Student: The target is a thiamine-binding protein domain-containing protein from Hanseniaspora: MSSSNNLPVTYNDPTELGCLADVCIVPLGTSSPSVSDTVFEIENYLRNNTLNVKTTLHSAGTTLEGEMGAVFQLIKQVHLFCHKNLNLVRLHTEIRTGSRIDKNQTASEKVETVEKKIKEKYGS

The starting nanobody, numbered sequentially along its chain, is: EVKLVESGGGLVQPGGSLRLSCAASGSISIFMLMGWYRQTPGKQRDLVADILSSGITDYGDSVKGRFTISRDNTKNTVYLQMNSLKPEDTAVYYCYGFNFLSGDYWGQGTQVTVSS

Predicted complex (target, then binder):
């Protein structure tokens, strides 16, 4: 038996954890009504990150893929960017996120898996 | 072509109520954010209220407690219930929508006039 089984998770735990997060970041209550310009600036910030987070824009937000600490740091950083550089007073962010340790699956592999199952069951 | 179409404006006495509606004409995916702005002559458009598809709302300070924004996601439609109307609420009210695929949309505006 390994003694590592007795170690609790701490605030400083160095364990890396893969993360897939789907985020939708939208300004709310803005006196300036160009939400699409703000969303463009947000996407540009996310895709140019230096945290090794892969970003994929889609019809309802952006998928962030990377180490969980880095993903959430990027979410924090884009909020700060919006408040400080874009002078926005309120953001609403919806986050759907998950992690797993039993296999290493990317967002594209997950979509491919679902599409394969659909084709096998329904024959398209 | 998709357009936002407002209805429900008109003339009302102080203290009265109106309900504005705005719906997308045409086939388009859900607006992530919809809202209402208003404009008086010689001034910029001011936020009245906005609402996310999730139901989270914000209001301009001058309308809090008197106006209620709501939406029907199945119809891509936004509503503004305006109660306790004041002469200061007189303006053209514009419907606004943001769609992630295609950007910002504006209605043509509907006049609301509050006078005795």
């Amino acid at each position: 038996m390994s003694s590592s089984n007795n170690l609790p998770v701490t605030y400083n735990d160095p364990t890396e954890l893969g993360c897939l997060a789907d985020v939708c970041i939208v300004p709310l209550g803005t006196s300036s009504p160009s939400v699409s310009d703000t969303v463009f600036e947000i996407e540009n910030y996310l895709r140019n990150n230096t945290l090794n987070v892969k970003t994929t824009l889609h019809s309802a937000g952006t998928t962030l893929e990377g180490e969980m600490g880095a993903v959430f740091q990027l979410i924090k950083q884009v909020h700060l960017f919006c408040h400080k550089n874009l002078n926005l007073v309120r953001l609403h962010t919806e986050i759907r996120t998950g992690s797993r340790i039993d296999k290493n699956q990317t967002a594209s592999e997950k979509v491919e898996t679902v599409e394969k199952k659909i084709k096998e069951k329904y024959g398209s | 072509e998709v357009k936002l179409v407002e209805s429900g404006g008109g003339l009302v006495q102080p203290g009265g109520s109106l309900r504005l509606s705005c719906a997308a004409s045409g086939s388009i995916s859900i607006f992530m954010l919809m809202g209402w702005y208003r404009q008086t002559p010689g001034k910029q458009r001011d936020l009245v209220a906005d609402i996310l598809s999730s139901g989270i709302t914000d209001y301009g300070d001058s309308v809090k407690g008197r106006f209620t924004i709501s939406r029907d996601n199945t119809k891509n439609t936004v509503y503004l219930q305006m109660n306790s109307l004041k002469p200061e609420d007189t303006a053209v009210y514009y419907c606004y929508g943001f769609n992630f695929l295609s950007g910002d949309y504006w209605g043509q505006g509907t006049q609301v006039t509050v006078s005795s």

All structures and outcomes here are computed predictions, untested by experiment.

What do the binder mutations p.Ser29Phe and p.Asp104Glu do together?

Tutor: They are predicted to diminish binding greatly. In the parent, Asp104 in CDR3 hydrogen-bonds to target Ser34 and Ser36, while Ser29 in CDR1 makes no consistent contact. The mutant has no reliable binding pose, and neither mutation can be blamed alone.

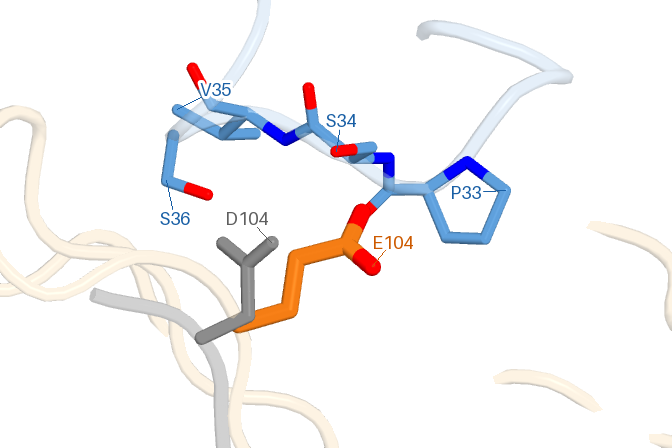
p.Asp104Glu overlaid on the parent's pose near target Ser34 and Ser36, with the old side chain gray, the new orange and target residues blue. Here and below, any dashes link polar atoms that lie close in one sampled model; the description keeps to bonds found in a majority of the models.

Student: What about p.Phe98Arg with p.Asp104His?

Tutor: The predicted effect is strongly negative, leaving the binder's placement uncertain. Phe98 in CDR3 normally lies against target Val35, Ser36 and Val39. Arginine brings charge to that largely nonpolar patch, and histidine removes the carboxylate serving the target serines. Either could be responsible.

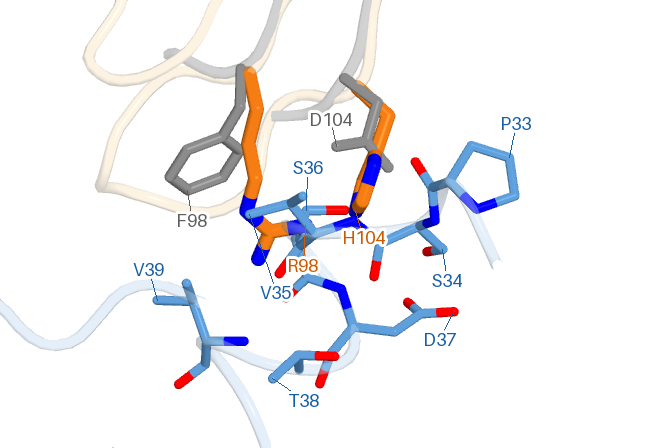
p.Phe98Arg and p.Asp104His overlaid on the parent's pose beside target Pro33 through Val39.

Student: And p.Thr57Pro in CDR2?

Tutor: This mutant is predicted to bind far more weakly, with no dependable pose. The parent's Thr57 backbone hydrogen-bonds to target Arg90. Proline restricts backbone geometry, which may disrupt that arrangement.

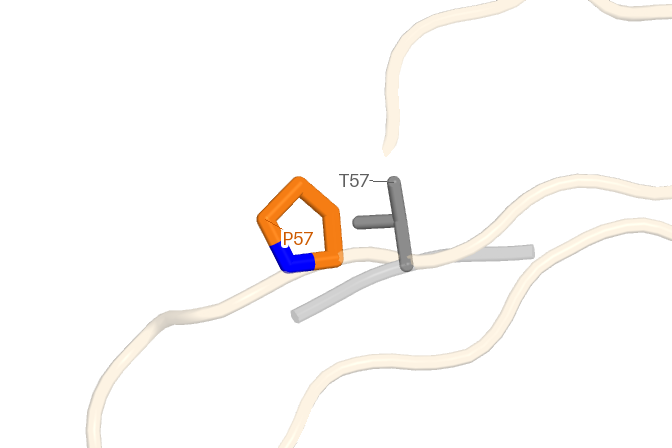
p.Thr57Pro, with no target residue near enough to draw.

Student: How does p.Asp104Val fare?

Tutor: It underperforms badly in silico and cannot be placed with confidence. Valine's side chain cannot accept hydrogen bonds from target Ser34 or Ser36, suggesting that aspartate's polar contacts matter.

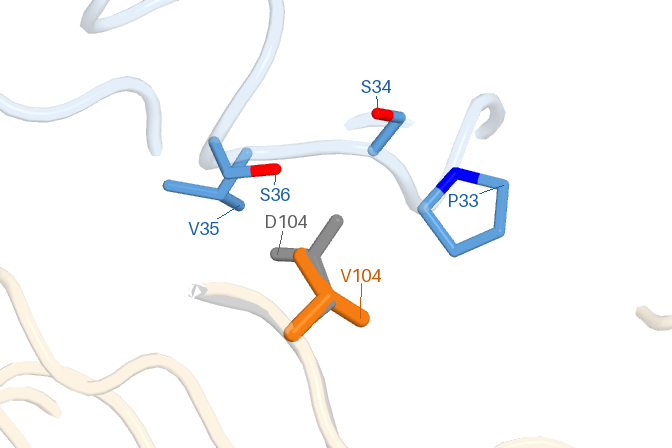
p.Asp104Val overlaid on the parent's pose near target Ser34 and Ser36.

Student: What happens with p.Phe100Leu and p.Leu101Ser in CDR3?

Tutor: The pair is predicted to be tolerated, with essentially no change, so the parent stays. Leu100 keeps phenylalanine's contacts with target Ser59, Ala60 and Gly61 but loses Val39. Ser101 only grazes target Ser59, where leucine rests against it. This parent apparently can spare that packing.

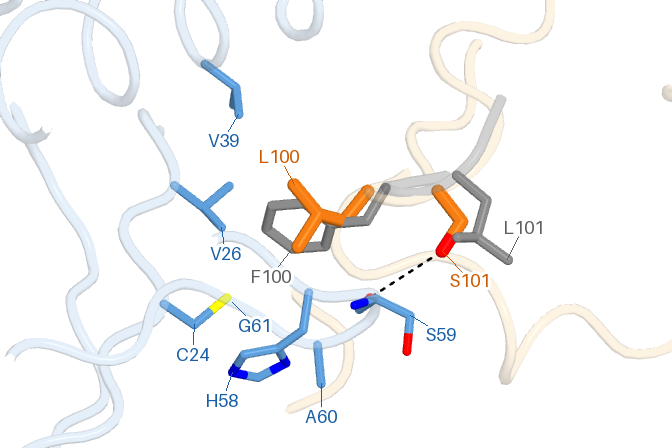
p.Phe100Leu and p.Leu101Ser beside target Val39, Ser59, Ala60 and Gly61.

Student: What does p.Phe98Ile do?

Tutor: It is predicted to be very damaging, and no trustworthy pose emerges. Isoleucine is still hydrophobic, so target Val35, Ser36 and Val39 seem to favor the reach and flat shape of phenylalanine.

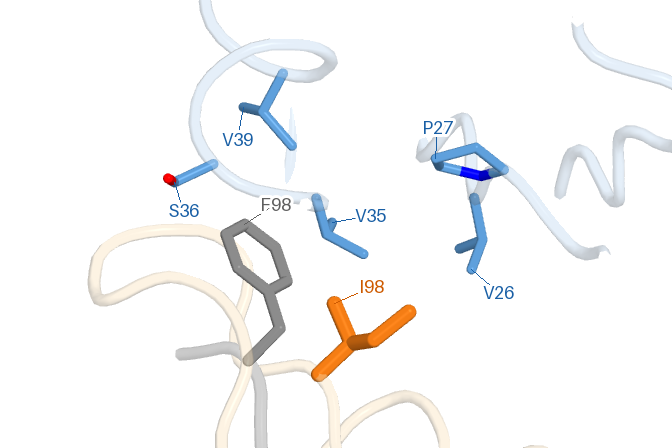
p.Phe98Ile near target Val35, Ser36 and Val39.

Student: And p.Leu33Met with p.Phe100Leu?

Tutor: Predicted binding is far weaker, and the pose is unresolved. The parent's Leu33 in CDR1 only brushes target Val26, Pro27, Leu28 and Val35, while Phe100 meets target Val39 and Ser59 through Gly61. Since Leu100 is tolerated alongside Ser101, suspicion falls on Met33 or the combination, but the contacts offer no clear explanation.

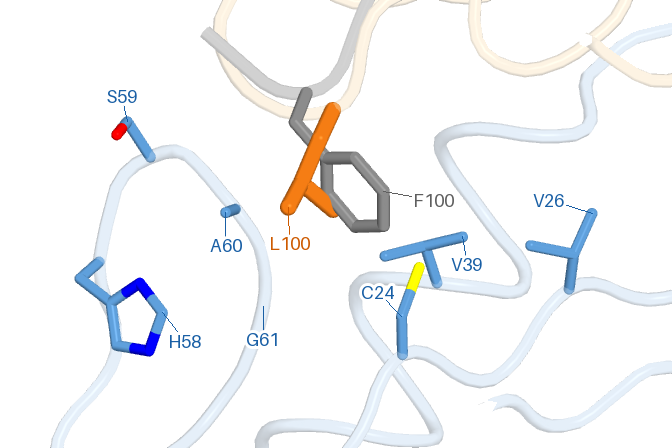
p.Phe100Leu near target Val39 and Ser59 through Gly61.

Student: What about p.Asp104Glu alone?

Tutor: It is predicted to diminish binding sharply, again without a credible pose. Glutamate keeps the charge but adds a methylene, so the hydrogen bonds to target Ser34 and Ser36 probably depend on aspartate's shorter reach.

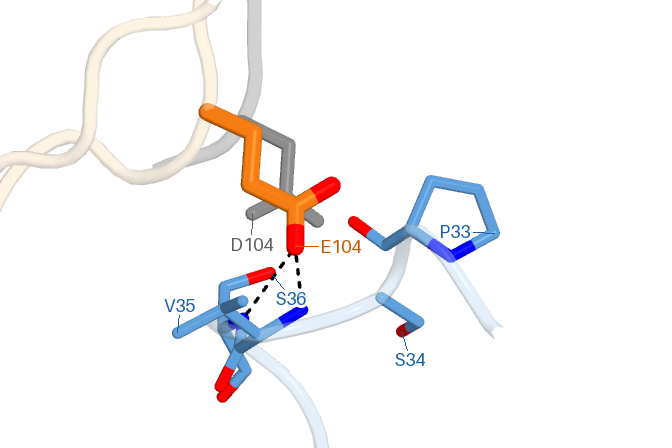
p.Asp104Glu beside target Pro33 through Ser36.

Student: How about p.Ile56Phe with p.Leu101Ile?

Tutor: This mutant is predicted to bind more tightly and becomes the parent. Phe56 in CDR2 keeps isoleucine's contact with target His92 and adds Leu28. Ile101 extends its position's contacts from target Ser59 to Leu57 and His58, and binder Phe100 gains a backbone-to-backbone hydrogen bond with target Ser59. Meanwhile, binder Tyr37 and Asp50 lose hydrogen bonds to the target backbone at Thr30 and Gly29, respectively, and binder Leu47 leaves Gly29. The broader packing plausibly outweighs those losses, though the credit cannot be divided between the mutations.

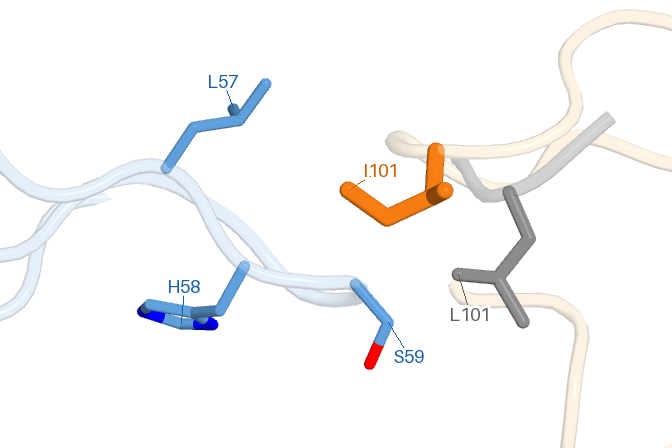
p.Leu101Ile beside target Leu57, His58 and Ser59.

Student: What does p.Phe56Gly do to this parent?

Tutor: The predicted effect is severely negative, with no convincing pose. Glycine has no side chain to cover target Leu28 and His92, and may also loosen CDR2.

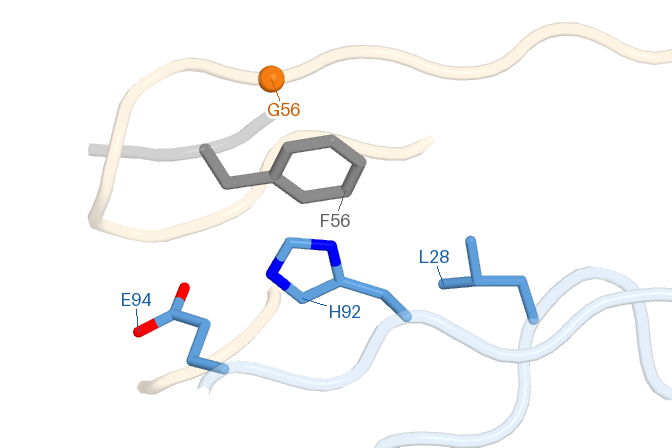
p.Phe56Gly near target Leu28, His92 and Glu94.

Student: And p.Ser54Pro in CDR2?

Tutor: It is predicted to be highly damaging, and the binder's position becomes uncertain. Ser54 hydrogen-bonds to target Glu94. Proline has neither a hydroxyl nor a backbone NH to donate, and could distort the loop.

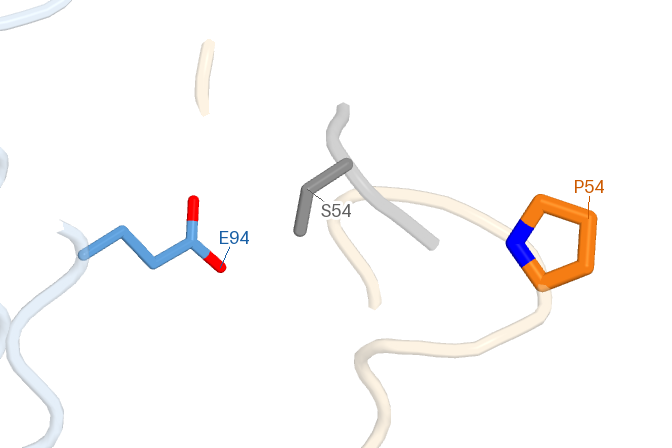
p.Ser54Pro overlaid on the parent's pose near target Glu94.

Student: What comes of p.Leu52Phe?

Tutor: It outperforms the parent in silico and is carried forward. Leu52 in CDR2 only skims target Val26, His92 and Glu94, whereas Phe52 settles against target Val26, Leu28 and His92. Binder Phe100 also gains contact with target Val26. The larger ring probably fills space that leucine leaves open over this partly hydrophobic surface.

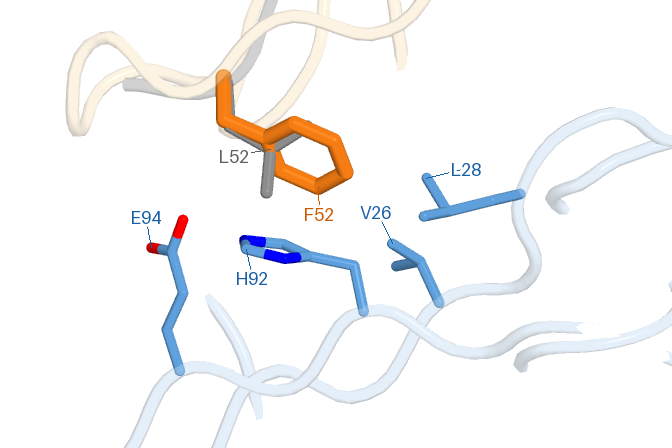
p.Leu52Phe near target Val26, Leu28, His92 and Glu94, with the old binder overlaid on the new pose.

Student: What if p.Phe56Ile restores the starting residue?

Tutor: The mutant is predicted to bind much more weakly. Ile56 retains target His92 but loses Leu28, and binder Phe100 loses its contact with target Leu57 and its backbone bond to Ser59. This isolates the value of Phe56 in this parent and suggests that its ring helps seat CDR3 too.

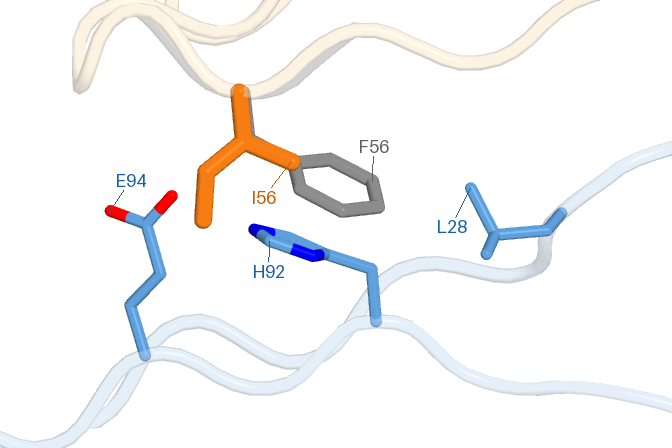
p.Phe56Ile beside target Leu28, His92 and Glu94.

Student: And p.Met32Pro in CDR1?

Tutor: It is predicted to boost binding, giving a new parent. Met32 touches target Cys24 and Ala60, while Pro32 keeps only Ala60, and binder Asp104 loses its bond to target Ser34. The contacts therefore don't explain the gain. Proline might hold CDR1 in a suitable shape, but that is conjecture.

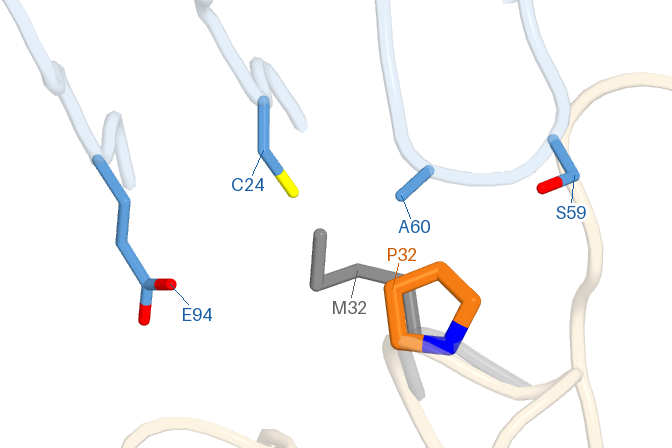
p.Met32Pro near target Cys24 and Ala60.

Student: How does p.Phe100Gln fare?

Tutor: It underperforms by a wide margin in silico. Gln100 preserves the backbone bond to target Ser59 and the packing along Ser59 through Gly61, but loses the ring's contacts with target Cys24, Val26, Val39 and Leu57. A polar amide seems poorly suited to that hydrophobic cluster.

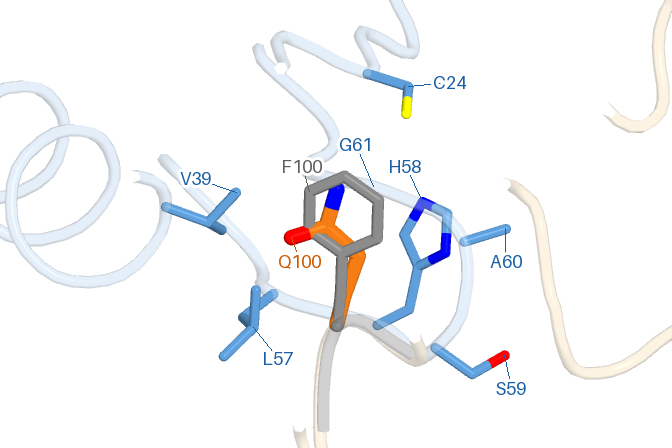
p.Phe100Gln near target Cys24, Val39 and Leu57 through Gly61.

Student: What about p.Phe100Leu with p.Asp104Glu?

Tutor: Together they are predicted to diminish binding greatly. Leu100 keeps most of phenylalanine's contacts but misses target Cys24 and Val26. Glu104 loses the hydrogen bonds to target Ser36, making only glancing contact, and binder Tyr96 parts from target Val35. Glutamate is the likelier culprit given its earlier result alone, although leucine may contribute.

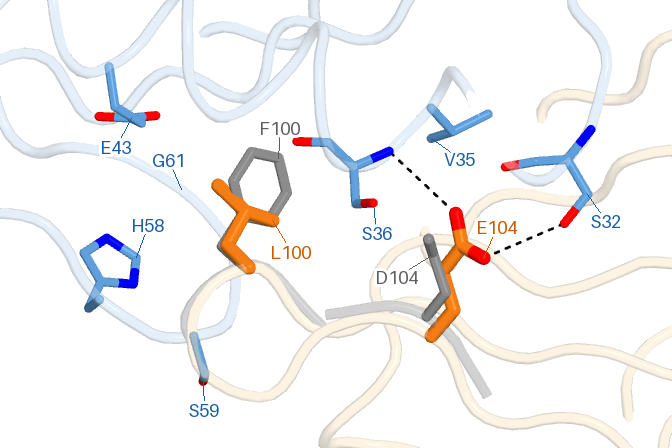
p.Phe100Leu and p.Asp104Glu near target Val35, Ser36, Ser59 and Gly61.

Student: And p.Asp50Glu in CDR2?

Tutor: The predicted effect is neutral, so the parent is kept. Asp50 now only brushes target Leu28, and Glu50 lightly touches target Leu28 and Gly29. With no hydrogen bond to the target at stake, extra length seems to matter little.

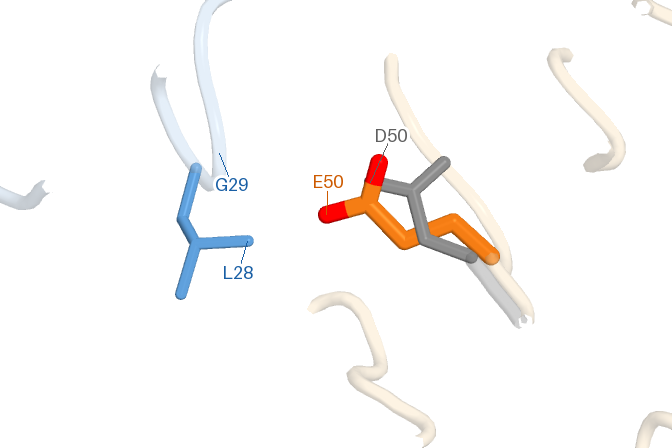
p.Asp50Glu beside target Leu28 and Gly29.

Student: What does p.Phe98Trp do?

Tutor: This mutant is predicted to bind more weakly. Trp98 still rests on target Val35 and Val39 and now hydrogen-bonds to Ser36. However, binder Asp104 loses a bond to that serine, and binder Tyr96 and Phe100 lose target Val35 and Val26, respectively. The bulkier ring may crowd its neighbors.

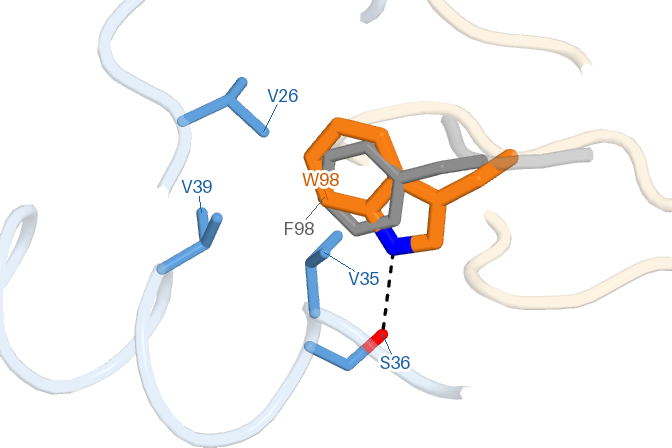
p.Phe98Trp near target Val26, Val35, Ser36 and Val39.

Student: And p.Ser54Val?

Tutor: It underperforms the parent in silico. Valine touches target Glu94 but cannot replace serine's hydrogen bond, and binder Pro32 loses target Ala60. The target carboxylate probably prefers a hydroxyl beside it.

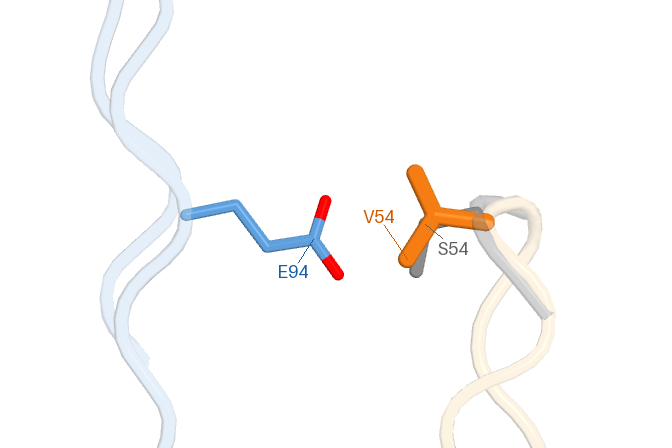
p.Ser54Val beside target Glu94.

Student: Which design is best overall?

Tutor: The one carrying p.Met32Pro, p.Leu52Phe, p.Ile56Phe and p.Leu101Ile. It far outperforms the starting nanobody in silico, though its modelled interface is only moderately confident. Its sequence is: EVKLVESGGGLVQPGGSLRLSCAASGSISIFPLMGWYRQTPGKQRDLVADIFSSGFTDYGDSVKGRFTISRDNTKNTVYLQMNSLKPEDTAVYYCYGFNFISGDYWGQGTQVTVSS

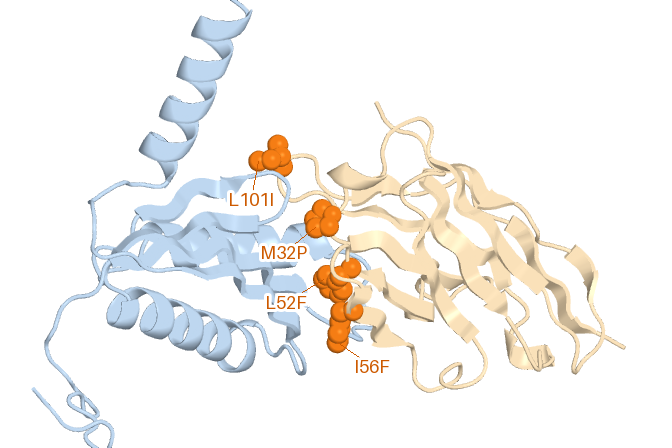
The whole final complex, with the target pale blue, the binder pale orange and side chains differing from the start as orange spheres.

Student: What does this target want from a binder?

Tutor: The predictions favor aromatic packing from CDR2 and CDR3. Binder Phe52 and Phe56 cover target Leu28 and His92. Binder Phe98 fits target Val35 and Val39, while binder Phe100 reaches target Cys24, Val26, Val39 and Leu57 and bonds to the Ser59 backbone. Binder Pro32 is favored for unclear reasons, and Ile101 lies along target Leu57 through Ser59, though its separate value is unknown.

They also favor short polar side chains at binder Asp104, facing target Ser36, and Ser54, facing target Glu94. Binder Asp58 keeps a salt bridge with target Arg90, but no mutant tests it.

In the binder, the predictions argue against proline at 54 or 57, valine at 54, smaller residues at 56, isoleucine or tryptophan at 98, glutamine at 100, and replacing Asp104, even with glutamate.